# Designing a minibinder against a bacterial C_GCAxxG_C_C family protein

The surface covered by this binder lies where a loop of the target runs into the start of a helix. A valine, a proline and a leucine offer a hydrophobic patch there, with acidic side chains alongside. The target is a bacterial protein of the C_GCAxxG_C_C family, possibly a single domain of it, and the binder is an 87-residue miniprotein. All structures and binding outcomes described here came from computational prediction, and none was measured.

Target sequence: MSTTEIQSERDEKIKDCLIKSRNCAQTSFAILQEQFGLDGDRVLKALTAFPGIALRCETCGAVTGGMMALGLVFGREELDDEQGFQTALVAARTFCQRFEQELGSTMCGDIQESKFGRKFDLVDPEQLAAWEAANPVDKCSAVVSTGVRIAAEIIAESRQG

Starting binder sequence: NKKLSPEEKKANKRKALAIAILLVREFKKAEANGELTEELVQRIIRELEEHGRKALPKNELFIEDLKYRFRKFKAKKAGIKFDPYKQ

A model of the two together, with the target as the first chain:
Amino acid sequence: MSTTEIQSERDEKIKDCLIKSRNCAQTSFAILQEQFGLDGDRVLKALTAFPGIALRCETCGAVTGGMMALGLVFGREELDDEQGFQTALVAARTFCQRFEQELGSTMCGDIQESKFGRKFDLVDPEQLAAWEAANPVDKCSAVVSTGVRIAAEIIAESRQG
Amino acid sequence: NKKLSPEEKKANKRKALAIAILLVREFKKAEANGELTEELVQRIIRELEEHGRKALPKNELFIEDLKYRFRKFKAKKAGIKFDPYKQ
């Protein structure tokens, strides 16, 4: 299966998972967990409320979900492992820099403004209805696909050489 | 046999959502005008519970947000710093 076919299959899984879960943070993590065999079922659970940090339009769920996957790959298990801390920070900062370059921001509200022309407060029923009418699956799945690809690239780059 | 069809569940959700939208609009209009009262807010919450509890998955989030907004409104009107753990 070619690289393009693998990315297309992953993107379809992302869309399906986002439709099912309505959760960009858990979707981002679950796809990376599957691709890299990450031992992260408890991390998946812990991410439940992370979209926009409890739907507050803060850090994007694709960022927090991707960060958790990077943490399982690069993170330290000993709190005094200074090198492990720096290794994880380099991976995480690389992710944020690339994510910002492609999408303009790591903040959910800014990304919504860019993709939809406005912000949505999803705990307001009228704004939720407006969001649902604005084709959110295609736009949100594109954001998740970008974050997942960047995280996957960072992991793959670390394994080369 | 009181099992609802998928079409009946969808219609119920649409009706409940329309009601929730109107109730939250009423709340936010009063909030913006400085006119929220305990009586008004409790009525809106009761109607949200009545019409949305079984039909709207996010109904409890809608209600919790209005309760939070009312606590903030009361703190601002009293001229005190909002403290989610104190009056």

In the starting model, the binder's first helix surrounded target P125 with L17, A20, I21 and V24, while its R25 and K28 formed salt bridges to target E126 and D124, respectively. Binder K58, in a loop, touched target L128. From the third helix, L61, F62 and D65 met target V123, with F62 also reaching P125 and L128. This design served as the current lead at the outset, and all mutations were in the binder.

## 1. V24Y + Q42E + K58Y

Predicted affinity was higher with V24Y + Q42E + K58Y than for the starting design. V24 had touched only target P125, whereas Y24 also lay against D124 and hydrogen-bonded to the backbone of V123. In the binder's loop, Y58 extended the lysine's contact with target L128 to L55 and L122, and an aromatic ring plausibly suited these leucines better than a charged chain. Position 42, in the second helix, stayed clear of the target.

Elsewhere, binder K13 gained a salt bridge to target E132, though it also came near the like-charged R22. The credit could not be divided among the mutations, and all three were carried forward.

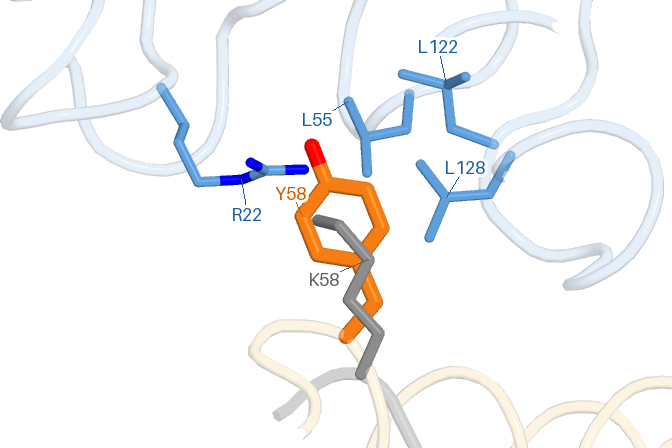
K58Y with target R22, L55, L122 and L128; in the close-ups, the old side chain is gray, the new one orange and target residues blue. Each close-up shows one of several predicted models, with close polar atoms joined by dashes; the text follows the consensus of the predictions, so the two can differ.

## 2. Y58W

The Y58W variant was predicted to bind worse than the current lead. Tryptophan reached the same target leucines as tyrosine, but binder L17 lost touch with target A129, L61 with V123, and F62 with D124. The larger ring may have nudged the rest of the binder out of place. Y58 was retained.

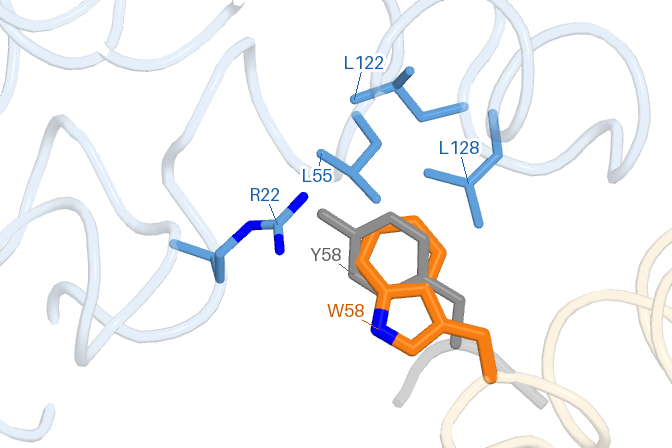
Y58W with target R22, L55, L122 and L128.

## 3. L17Q + Y58F + D65E

L17Q + Y58F + D65E left predicted affinity about the same. On the first helix, position 17 traded hydrophobic contact with target P125 and A129 for a hydrogen bond to E132. F58 met the same leucines as Y58, suggesting that those contacts depended on the ring more than the hydroxyl. E65 stayed against target V123, while binder L61 slipped off it. Gains and losses may have cancelled, and the current lead stood.

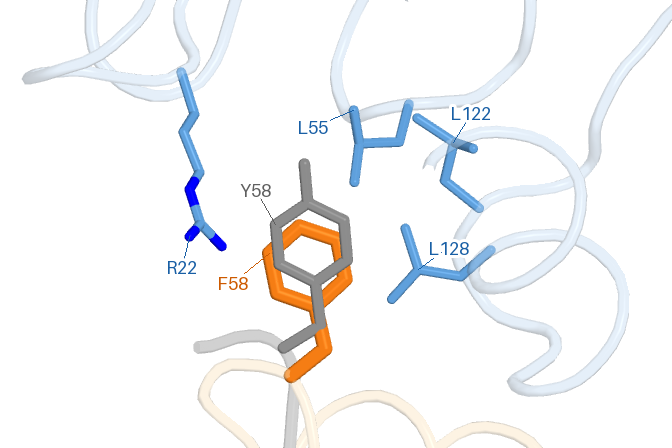
Y58F with target R22, L55, L122 and L128.

## 4. F62Y

The calculation was essentially indifferent to F62Y. This third-helix ring kept its contacts with target V123, D124 and P125, and the new hydroxyl hydrogen-bonded to the backbone of L122. A polar group must give up water to form such a bond, which may explain the lack of net gain. The mutation was not kept.

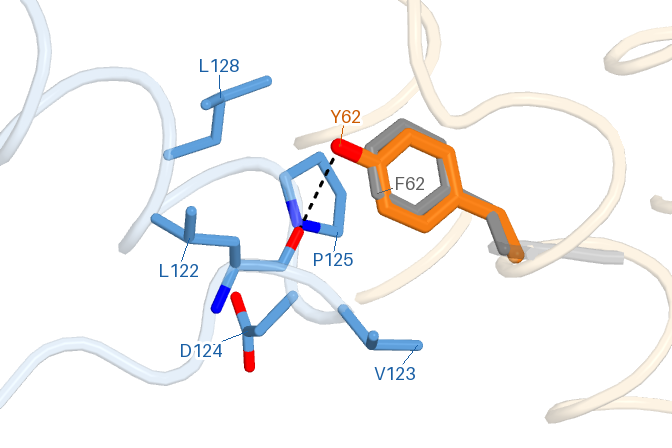
F62Y with target L122, V123, D124, P125 and L128.

## 5. R53S + D65N + K86L

R53S + D65N + K86L was favored by the calculation. Positions 53 and 86, both in loops, had no lasting contact with the target before or after. N65 stayed against target V123, as the aspartate had, and added a hydrogen bond to its backbone, while binder F62 gained contact with target L128.

Asparagine can donate a hydrogen bond where a charged aspartate cannot, and it removes a negative charge facing an acidic region. D65N was thus the likeliest contributor, although it was not tested alone. This variant became the current lead.

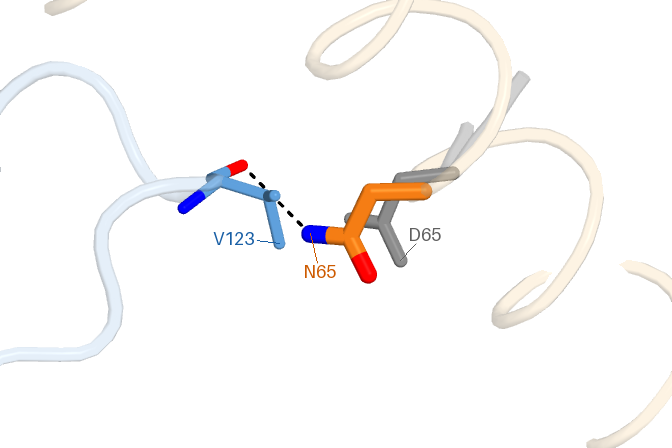
D65N with target V123.

## 6. Y24F + F62W + D83S

Predicted affinity was much lower with Y24F + F62W + D83S. Lacking the hydroxyl, F24 lost the hydrogen bond to target V123, along with the contact with D124, and touched only P125. W62 kept V123 and P125 but gave up D124 and L128. The salt bridge from binder K13 to target E132 also disappeared, while loop position 83 remained away from the interface.

Either aromatic substitution could have been responsible, with the bulky tryptophan possibly altering how the binder sat. None of these mutations was adopted.

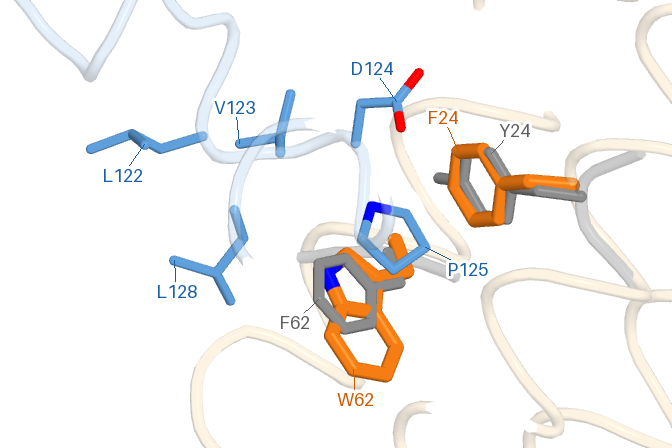
F62W and Y24F with target L122, V123, D124, P125 and L128.

## 7. A20F

A20F alone was predicted to bind far worse. Both the alanine and the phenylalanine touched target P125, so the contacts themselves did not explain the drop. A reasonable inference is that the small methyl group let the first helix approach the proline closely, leaving little room for a ring. A20 stayed.

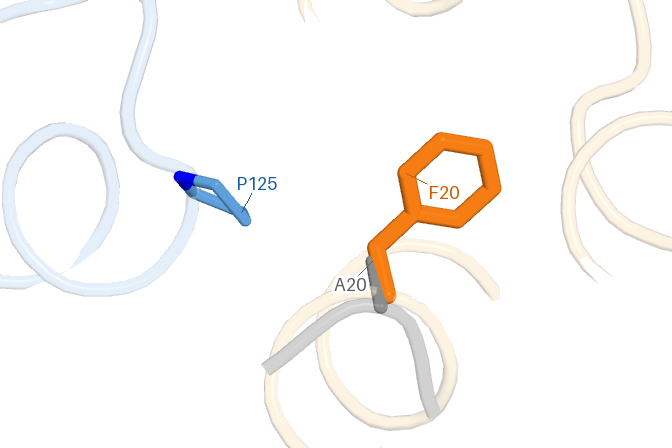
A20F with target P125.

## 8. Y24E + K28H + F62W

The calculation strongly disfavored Y24E + K28H + F62W. It could not place this variant reliably on the target, so no new contacts could be read. In the current lead, Y24 had lain against target D124, K28 had formed a salt bridge with it, and F62 had covered the hydrophobic patch. Adding an acid near D124 while replacing its lysine partner with a mostly neutral histidine was probably unfavorable, and tryptophan at 62 was again a suspect. The variant was dropped.

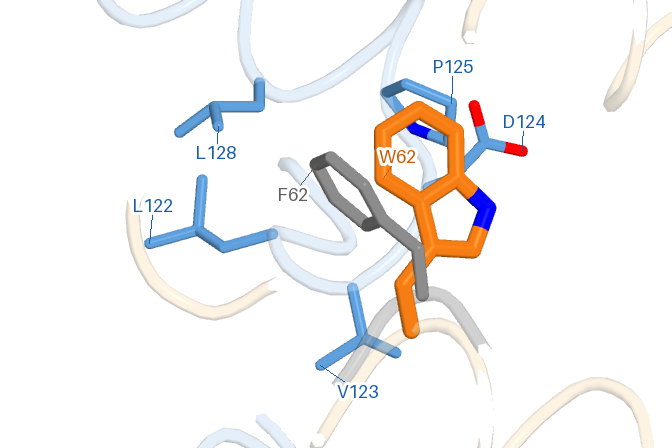
F62W, with the variant laid onto the earlier design's pose, beside target L122, V123, D124, P125 and L128.

## 9. K13Y

With K13Y, the binder was predicted to bind better. The lysine, on the first helix, had formed a salt bridge with target E132 but also sat near the positive R22. Tyrosine hydrogen-bonded to E132 and rested against it, keeping that partner without the likely repulsion. A salt bridge can be a poor bargain when a like charge is nearby. K13Y joined the current lead.

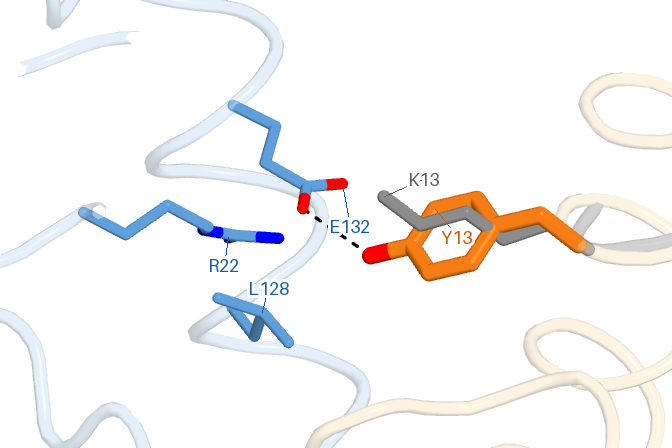
K13Y with target R22, L128 and E132.

## 10. L61S

L61S was expected to hurt binding. Serine still touched target V123 from the third helix, but a small polar side chain presumably buried less of the valine than leucine had. It may also have supported the helix less well. L61 was kept.

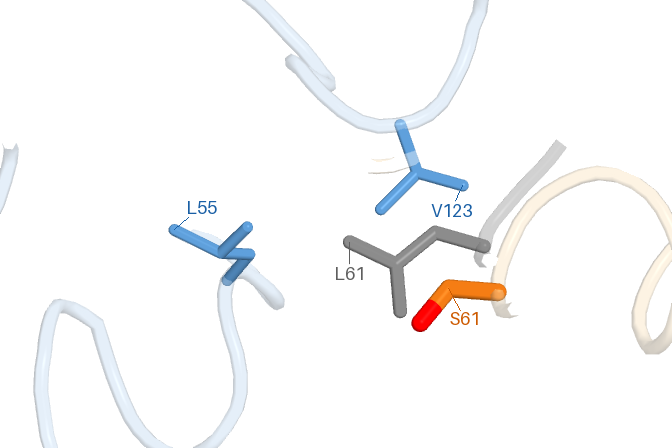
L61S with target L55 and V123.

## 11. A20L + I21V + R25G

A large fall in predicted affinity followed A20L + I21V + R25G. L20 still touched target P125, and V21 kept the isoleucine's contacts with P125 and E126. G25 lost the salt bridge to E126, although binder K28 picked up that partner, and binder Y58 lost contact with target L122.

Crowding at position 20 would agree with the A20F result, but removing the arginine and placing a flexible glycine in a helix could also have contributed. The current lead was unchanged.

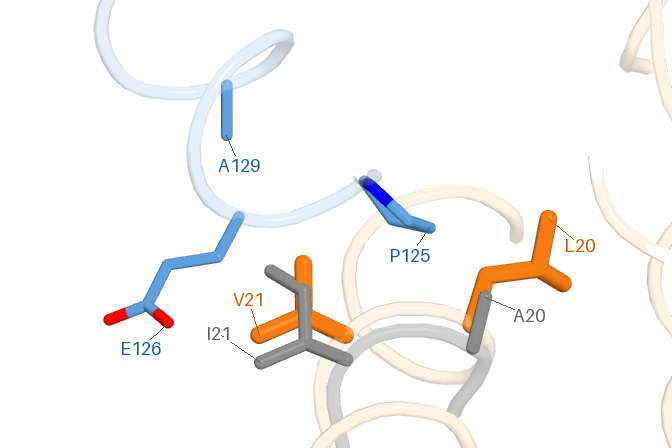
I21V and A20L with target P125, E126 and A129.

## 12. L17D + Y24S + Y58W

L17D + Y24S + Y58W was predicted to bind much worse. D17 gave up the leucine's contacts with target P125 and A129 and brought a negative charge toward an acidic helix. S24 touched only P125, and neither it nor binder N65 hydrogen-bonded to target V123. W58 met target L55 and L128, where the current lead's tyrosine had met L122 and L128. Y58W had already been disfavored alone, but each mutation's share here was unknown. All were discarded.

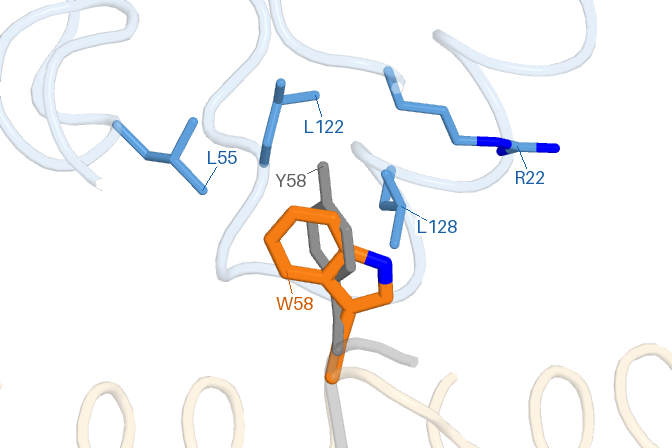
Y58W with target R22, L55, L122 and L128.

## 13. A20L + I21L + L61I

Predicted affinity dropped sharply with A20L + I21L + L61I. L20 remained against target P125, L21 added A129 to its contacts with P125 and E126, and I61 still met V123. Their neighbors shifted, however: binder L17 moved from target P125 to L128, and Y24 switched its hydrogen bond from the V123 backbone to D124.

This pattern suggested a displaced first helix, consistent with too much bulk at position 20, though the other mutations could not be cleared. The variant was not carried forward.

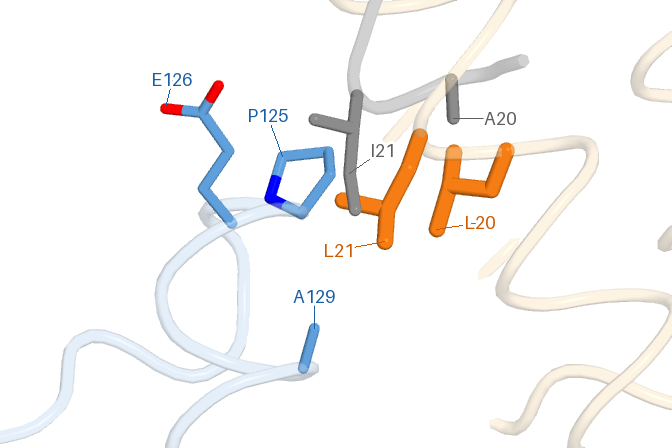
I21L and A20L with target P125, E126 and A129.

## 14. D83S

D83S made no appreciable difference to predicted affinity. Neither side chain at this loop position made steady contact with the target. Although tested on a later lead, this suggested that the loss in variant 6 came from the aromatic substitutions. D83 remained.

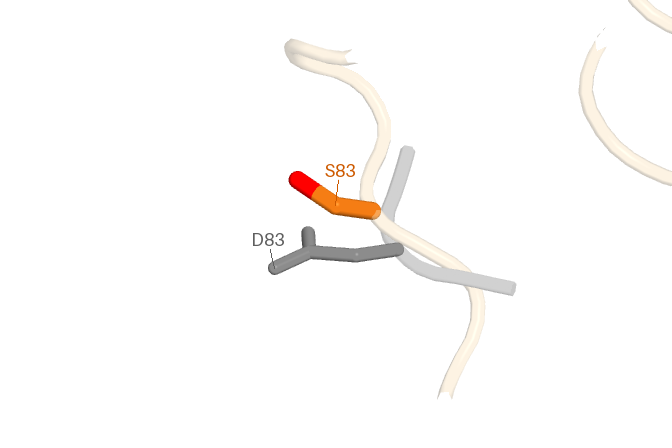
D83S, with no target residue close enough to be drawn.

## 15. Y24V + E49K + D83N

Y24V + E49K + D83N was predicted to bind about as well as the current lead. Positions 49, in the second helix, and 83 stayed off the target. Restoring valine at 24 left it touching only target P125, and the hydrogen bonds from Y24 and N65 to the V123 backbone both vanished, while binder F62 gained contact with target D124.

Unless the distant mutations compensated, those hydrogen bonds mattered less than their appearance suggested. This cast suspicion on F62W in variant 6 and pointed toward K58Y in variant 1, without isolating either. The current lead was retained.

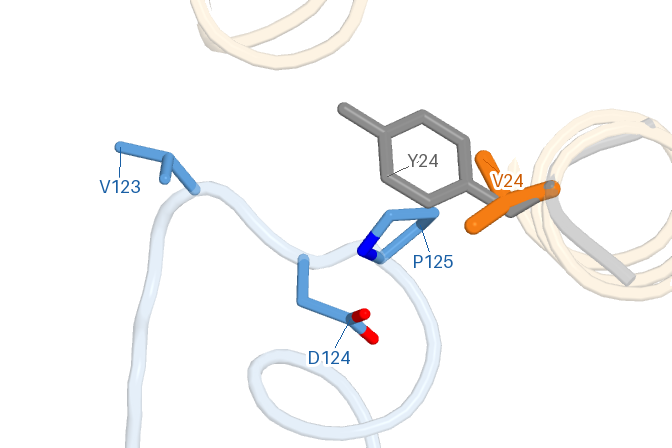
Y24V with target V123, D124 and P125.

## What this target wants from a binder

The best design was variant 9, carrying K13Y + V24Y + Q42E + R53S + K58Y + D65N + K86L. Its predicted affinity was far higher than that of the starting design, and its interface was modelled with confidence.

Final binder sequence: NKKLSPEEKKANYRKALAIAILLYREFKKAEANGELTEELVERIIRELEEHGSKALPYNELFIENLKYRFRKFKAKKAGIKFDPYLQ

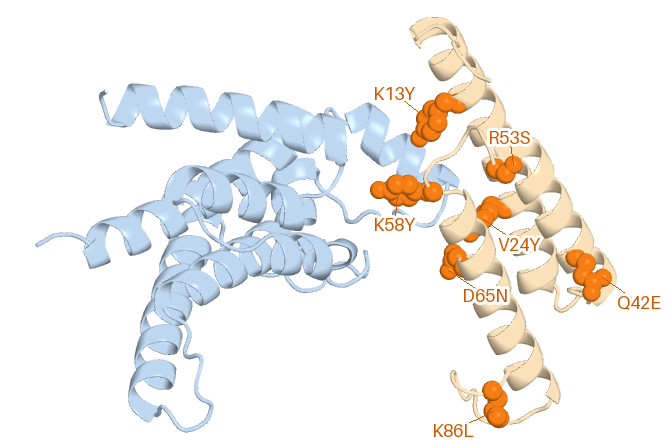
The final complex, with the target in pale blue, the binder in pale orange and the side chains that differ from the start as orange spheres.

The predictions favored a close hydrophobic fit around target V123, P125 and L128. On the binder, that meant a small alanine at 20 flanked by L17 and I21, leucine over serine at 61, and a single aromatic ring, tyrosine or phenylalanine, at 58 and 62. Position 24 accepted tyrosine or valine.

Around that patch, the calculation favored tyrosine over lysine at 13, between target E132 and R22, and a design with neutral asparagine at 65. Binder R25 and K28 paired with target E126 and D124 in the best model, though neither was tested alone.

The predictions argued against bulk at 20, tryptophan at 58 and probably 62, and, less certainly, acids at 17 or 24. Extra hydrogen bonds did not reliably raise predicted affinity, and side-chain size and local charge appeared to be the better guides.